# Designing a minibinder against an Aphanomyces astaci phosphatase

The site on this protein-tyrosine-phosphatase from Aphanomyces astaci posed a common chemical problem: methionine, leucine and phenylalanine side chains lay among polar groups and exposed loop backbone. A binder had to cover the greasy surface while replacing any hydrogen bonds it took away from water. All structures and binding outcomes here were computed rather than measured.

Target sequence: MDELCERQRHHPPVSACPDLARIPTANAGFHLFVGSAEAASNATMMQELGIGAVLALGTKALSEVETVSIDILDMEQAFLMQHFDACFAFLHRQEQRHVQTLVHCVYGQSRSAAICVAFLMHSEQLSLQQSYDRVQAARPCIYINSGFLSQLALFEAMQCQLLGSSPAHATVSAVSPVRRRSWLT

Starting binder: MSRAERPRRSFVRRLRRVRFSPELFEQLGRFFEERIREYARVDGEEGEEERRAYEEMYRAFPAVVRERAER

A model of the two together, with the target as the first chain:
């Protein structure tokens, strides 16, 4: 966690990034985008990219496509994790329907990036590090606030301990899965 | 059910699926405690709503975890 905080300190400014970026996912038939409110308000670009669904965090959705809005501030104290399952349900529905989807907040740096990281951890059983790396590679200007990073780390720990979850998630953790599991037994 | 309560109920459902170690239980408890402490002096309706969410989870999650641990 401290490594991600330190790495983010040297991120490029948001003005140096396009308003949105595509995040590669395991399902080639589903295109996931992360971006700013500027991207969401650009109807021409949205239409050209075939984006048919929007998940908005802390902003009013201005799009004419299917939209879900989550009322949350970009603050370290904000309880983002309580919203994960609603966000996942929306994104999984669009994935199953092959609907290109934009996840956005004001700047596309924190709230929307955190949801995309959480979604990759959840849907692909990736570690926090792996998921963050993929989002950052797509959108280098992301800067997830430290409170949201703490919630993502806690979510990773819970994902490793889900009843009936895939063992693959537990084996790719940055922390040794054997030590965690030996404490449970 | 209020709009504020739906996300919390969804989160409780997730907690019921987790097999908690003592370490993870403490980690979650510290998370809630820190958030409650940070909101202790927050003014305004929205700040208080978020603080109540954390307080509610802090009070509730020990029982949820205990139910899952007793198998």
């Amino acid at each position: 966690m401290d490594e991600l905080c330190e790495r983010q300190r040297h991120h490029p400014p948001v003005s140096a990034c396009p308003d949105l970026a595509r995040i590669p996912t395991a399902n080639a038939g589903f295109h996931l985008f992360v971006g700013s409110a500027e991207a969401a308000s650009n109807a021409t670009m949205m239409q050209e990219l075939g984006i048919g669904a929007v998940l908005a965090l802390g902003t009013k959705a201005l799009s004419e496509v299917e939209t879900v809005s989550i009322d949350i501030l970009d603050m370290e104290q904000a309880f983002l994790m309580q919203h994960f399952d609603a966000c996942f349900a929306f994104l999984h529905r669009q994935e199953q329907r092959h609907v290109q989807t934009l996840v956005h907040c004001v700047y596309g740096q924190s709230r929307s990036a955190a949801i995309c990281v959480a979604f990759l951890m959840h849907s692909e059983q990736l570690s926090l590090q792996q998921s963050y790396d993929r989002v950052q590679a797509a959108r280098p200007c992301i800067y997830i606030n430290s409170g949201f990073l703490s919630q993502l780390a806690l979510f990773e720990a819970m994902q490793c301990q889900l009843l009936g979850s895939s063992p693959a998630h537990a084996t790719v953790s940055a922390v040794s899965p054997v030590r965690r599991r030996s404490w449970l037994t | 059910m209020s709009r504020a309560e739906r996300p919390r109920r969804s989160f409780v459902r997730r907690l019921r699926r987790v097999r908690f170690s003592p370490e993870l239980f403490e980690q979650l408890g510290r998370f809630f405690e820190e958030r409650i402490r940070e909101y202790a002096r927050v003014d305004g309706e929205e700040g208080e709503e978020e603080r109540r969410a954390y307080e509610e989870m802090y009070r509730a999650f020990p029982a949820v975890v205990r139910e899952r641990a007793e198998r």

The binder had 71 residues and three helices, and served as the first lead. Each trial mutated the current lead and was compared with it. Mutations always refer to the binder, and target residues are labelled as such.

## Trial 1: R8K+E50Q

Binder R8, in helix 1, grazed target Q82, while E50, in helix 3, hydrogen-bonded to the backbone of target F79. Scoring R8K+E50Q suggested essentially unchanged binding, and the starting design stayed. K8 and Q50 kept the same contacts, so this backbone bond apparently did not require a negative charge.

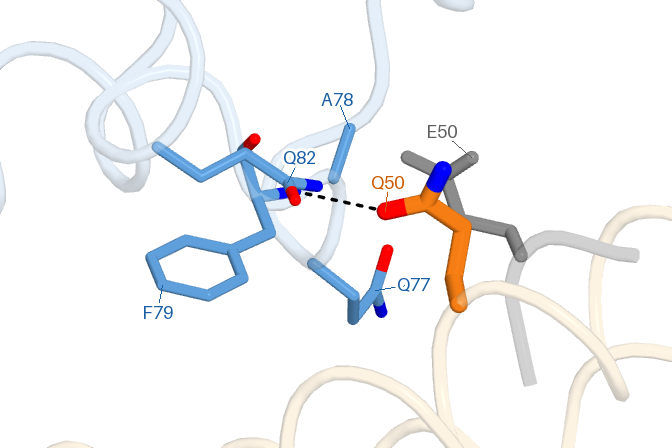
E50Q is shown near target Q77, F79 and Q82, with the old side chain gray, the new one orange and target residues blue. The close-ups each come from a single predicted structure, whose polar contacts are dashed; some don't hold up in repeat predictions, and the text doesn't count them.

## Trial 2: F11M

Binder F11, in helix 1, lay against target F79, M81 and Q82. With F11M, the binder was predicted to bind far less readily, and the mutation was dropped. No reliable pose emerged, so the new contacts were unknown. Methionine is also hydrophobic, but its flexible chain probably could not replace a broad, rigid ring.

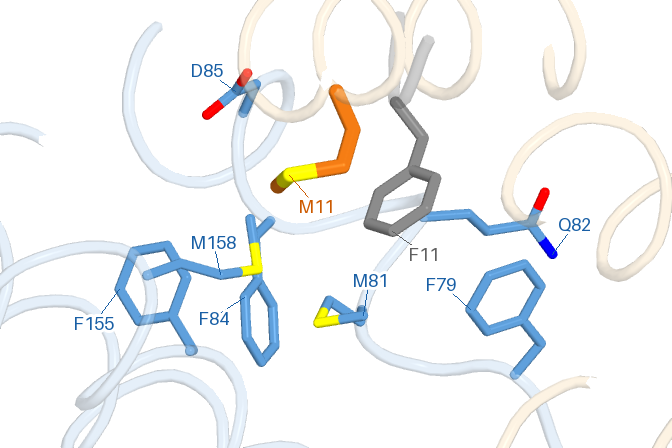
F11M is shown with target F79, M81, Q82 and M158.

## Trial 3: R35V

Binder R35, in helix 2, rested on target Q77 and hydrogen-bonded to the backbone of target G147. The predicted verdict on R35V was much worse binding, and it was rejected. V35 only brushed target Q77, and binder Q27 and F31 lost packing on target L154 and M81, respectively. Shortening this side chain probably removed support that nothing nearby adequately replaced; valine also suits helices poorly.

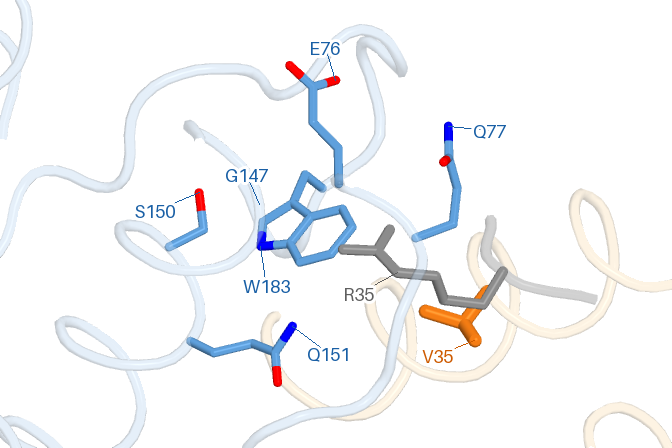
R35V is shown with target E76, Q77 and G147.

## Trial 4: R14Y+R35F

Binder R14, in helix 1, formed a salt bridge with target D85, packed against F155 and M158, and hydrogen-bonded to Q159. Binder R35 still met target Q77 and G147. Predicted binding went down with R14Y+R35F, so neither was kept.

Y14 preserved the packing and hydrogen bond and reached target L162, but lost the salt bridge. F35 lay on target Q77 and F79 without a hydrogen bond, and the pose shifted. Added aromatic surface apparently did not repay the polar losses, though the two effects could not be separated.

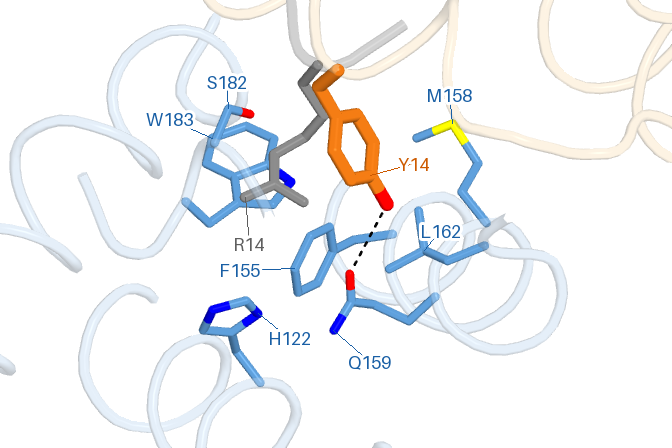
R14Y is shown with target F155, M158, Q159 and L162.

## Trial 5: P7N

Binder P7, in helix 1, packed against target Q82 and H83. Modelled binding under P7N was greatly improved, making this the current lead. N7 hydrogen-bonded to target H83 and packed against H83 and A86. Binder R8 gained a hydrogen bond to target Q82, and binder R3 one to the backbone of target S69. A small polar side chain probably suited this polar edge, and removing proline may have steadied the helix.

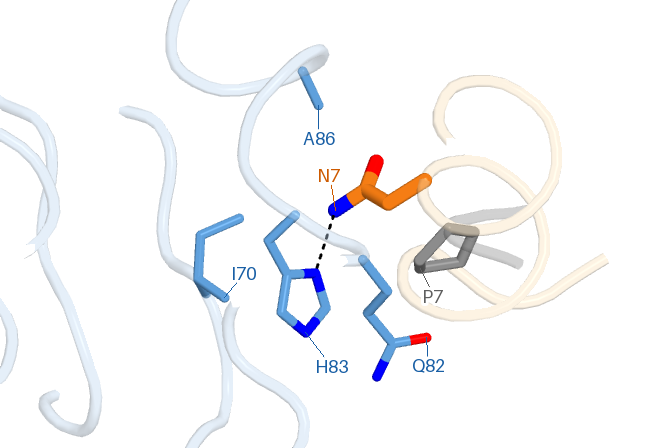
P7N is shown with target Q82, H83 and A86.

## Trial 6: P62L

Binder P62, in helix 3, had no lasting contact with the target. Computed against the current lead, P62L was positive for binding and was carried forward with P7N. L62 made no lasting contact either. Binder L28 gained packing on target M158, while binder F11 and F32 lost it on target F79. These contacts did not explain the gain; leucine may simply have supported the helix better than proline.

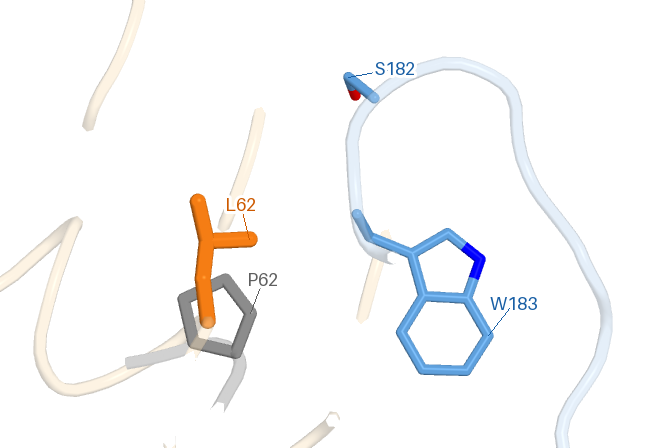
P62L is shown near target S182 and W183, with the old binder laid onto the new pose.

## Trial 7: R14L+R35N

Binder R14 held its salt bridge and packing, with hydrogen bonds to target H122 and Q159. Binder R35 now bonded to the backbone of target E76. Scoring R14L+R35N suggested far poorer binding, and the pair was discarded. L14 retained only target M158, N35 skimmed target Q77, and the pose moved. Lost polar contacts were a likely cause, but this trial could not assign the loss to either position.

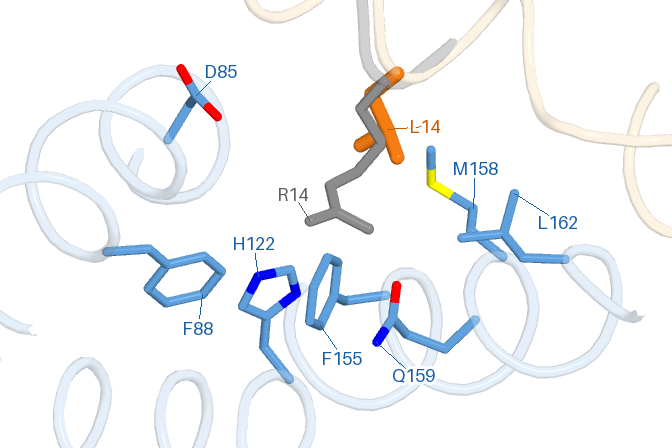
R14L is shown with target D85, H122, F155, M158 and Q159.

## Trial 8: R14L

This trial changed only binder R14, which linked target D85, H122 and Q159 with F155 and M158. The mutant was predicted to bind far less readily and was set aside. L14 packed against target F155 and M158 but made no polar contacts. The pose shifted, and binder N7 left target H83. Binder R13 formed a salt bridge with target D85 without rescuing the design. Arginine probably suited position 14 because it combined a greasy stem with a well-placed charged tip.

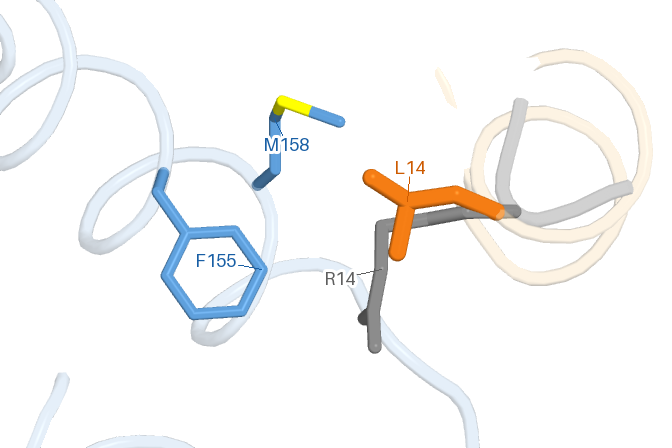
R14L is shown with target F155 and M158, with the old binder laid onto the new pose.

## Trial 9: E50Q+L62E

Binder E50 packed against target F79 and bonded to its backbone, while L62 had no persistent target contact. The computed verdict on E50Q+L62E was worsened binding, so the current lead stood. Q50 lost its hold on the target, and E62 touched target W183, near the chain's end. Since E50Q had been tolerated alongside R8K, suspicion fell on L62E or the combination, though neither was tested separately here.

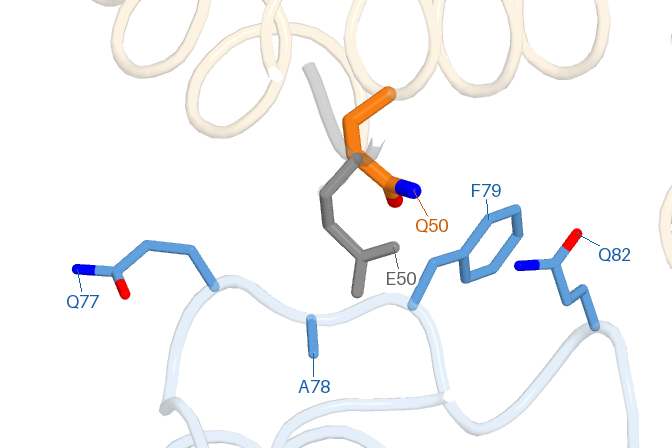
E50Q is shown with target Q77, A78, F79 and Q82.

## Trial 10: F31Y+E33K

In helix 2, binder F31 packed against target M81, Q151 and L154, while E33 had no regular partner on the target. Predicted binding stayed about level with F31Y+E33K, and neither was adopted. Y31 met target F79, M81 and M158, and K33 remained unengaged. The ring still found hydrophobic partners, but in a different pose, so tyrosine was not shown to fit the original arrangement.

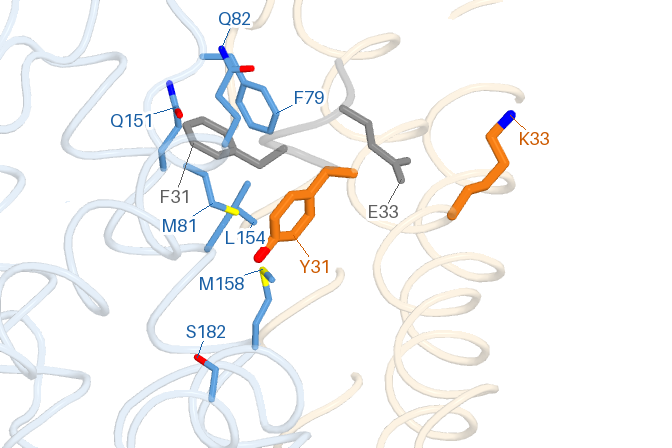
F31Y+E33K is shown with target F79, M81, Q151, L154 and M158.

## Trial 11: N7D

Binder N7 hydrogen-bonded to target H83 and rested on H83 and A86. Predicted binding under N7D was preserved, and asparagine stayed. D7 reproduced those contacts, although binder R3 lost its bond to target S69. Size and the ability to accept a hydrogen bond probably mattered more here than charge.

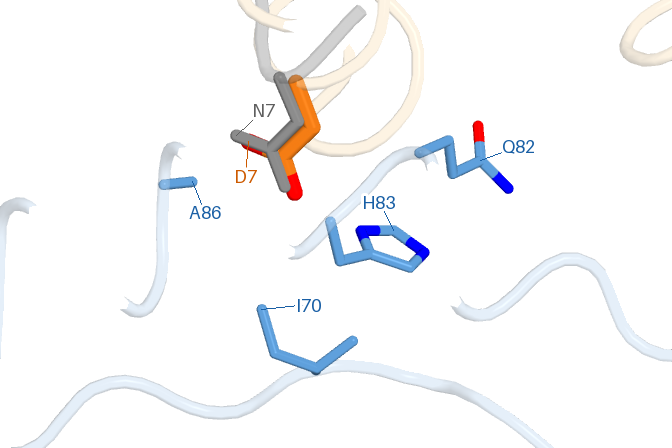
N7D is shown with target Q82, H83 and A86.

## Trial 12: R35N+E38F

In helix 2, binder R35 bonded to the backbone of target E76, and E38 made only glancing contact with target Q77. Computed against the current lead, R35N+E38F was positive for binding, and both were carried forward.

N35 scarcely reached target Q77, but F38 packed against target M75 and Q77. Binder F31 gained target F79, and binder S21 formed hydrogen bonds with target Q161. The new ring plausibly covered this loop well enough to make the long arginine dispensable, although E38F was never tested alone.

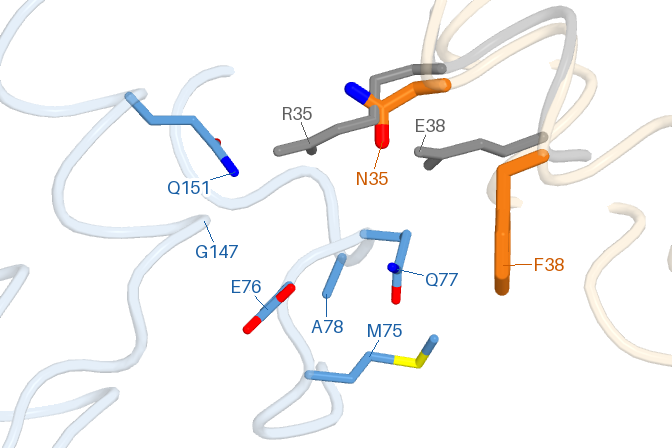
R35N+E38F is shown with target M75, E76 and Q77.

## Trial 13: V65A+R71Q

Neither binder V65, in helix 3, nor the terminal R71 touched the target consistently. Scoring V65A+R71Q suggested roughly unchanged binding, and the current lead remained. The new residues also stayed out of contact, which may explain the tolerance, although binder S21 lost its bonds to target Q161.

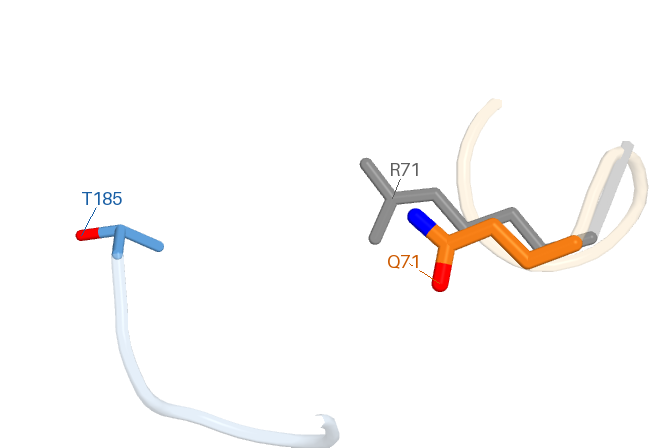
R71Q is shown near target T185.

## Trial 14: V65A

Binder V65, with no stable target contact, was next changed alone. The mutant was predicted to bind less readily and was not kept. A65 stayed clear of the target, while binder N7 lost target A86 and binder S21 lost target Q161. The latter loss had also occurred in the previous trial, so the contacts did not clearly explain the difference.

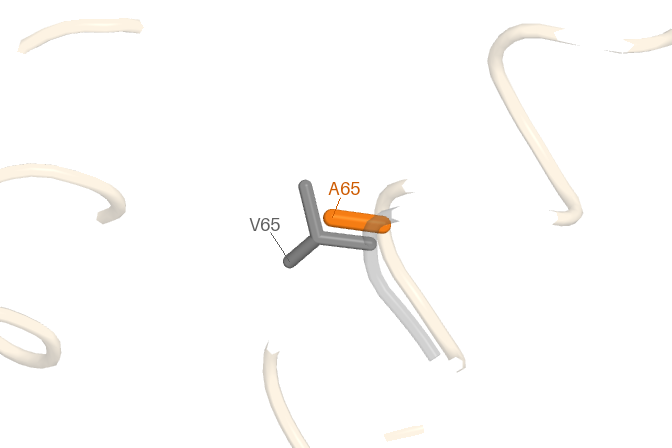
V65A is shown with no target residue close enough to be drawn.

## Trial 15: E46I+R68Q

Binder E46, in a loop, had no sustained target contact, while R68, in helix 3, leaned on target L163. The predicted verdict on E46I+R68Q was steady binding, leaving the current lead in place. Neither replacement engaged the target, and binder S21 and E50 lost bonds to target Q161 and F79, respectively. These contacts therefore seemed to contribute little in this design.

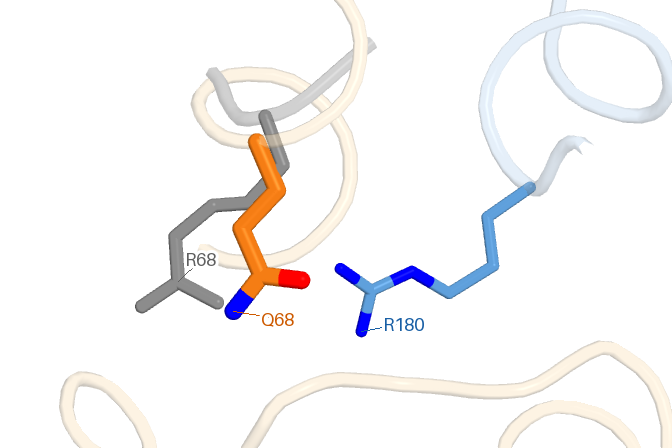
R68Q is shown near target R180, with the old binder laid onto the new pose.

## Trial 16: Q27R+R37E

In helix 2, binder Q27 brushed target L154 and A157, while R37 had no lasting target contact. Predicted binding stayed put with Q27R+R37E, and neither was retained. R27 packed against target L154 and E37 remained free, but binder R17 and R19 lost contact with target L163. Small gains and losses may have cancelled.

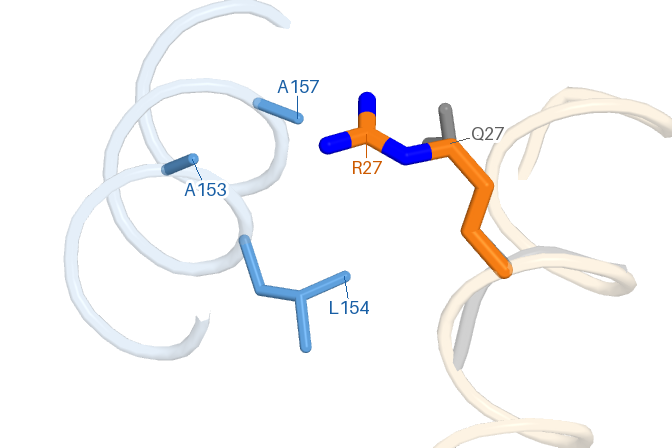
Q27R is shown with target A153, L154 and A157, with the old binder laid onto the new pose.

## What this target wants from a binder

The best design, from trial 12, carried P7N+R35N+E38F+P62L. It had a confidently modelled interface and was predicted to bind far better than the starting binder.

Final binder: MSRAERNRRSFVRRLRRVRFSPELFEQLGRFFEENIRFYARVDGEEGEEERRAYEEMYRAFLAVVRERAER

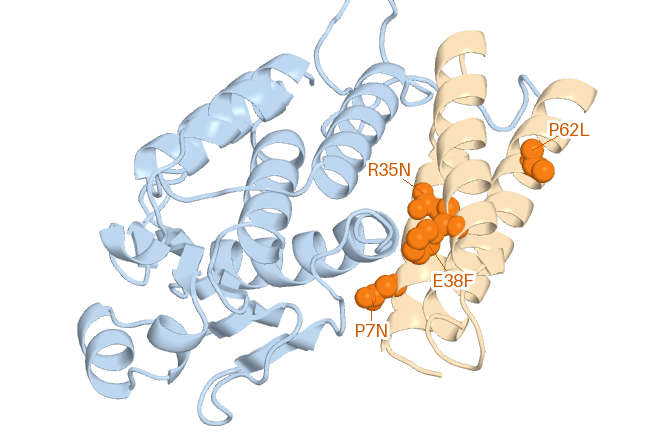
The final complex is shown with the target pale blue, the binder pale orange and side chains that differ from the start as orange spheres.

The predictions favored phenylalanine at binder position 11, against target F79, M81 and Q82, and arginine at binder position 14, spanning target D85, F155, M158 and Q159. Binder position 7 suited a small hydrogen-bonding residue, asparagine or aspartate, beside target H83. Phenylalanine at binder position 38, paired with asparagine at 35, was favored beside target M75 and Q77.

Binder L24, L28 and F31 covered the target helix bearing L154, while binder Y54 and M57 met target F79; of these, only F31 was varied. Away from the interface, the predictions favored leucine at binder position 62 and keeping valine at 65. They argued against proline at 7 or 62, methionine at 11, trading the charge at 14 for hydrophobic packing alone, and valine at 35 without added support nearby.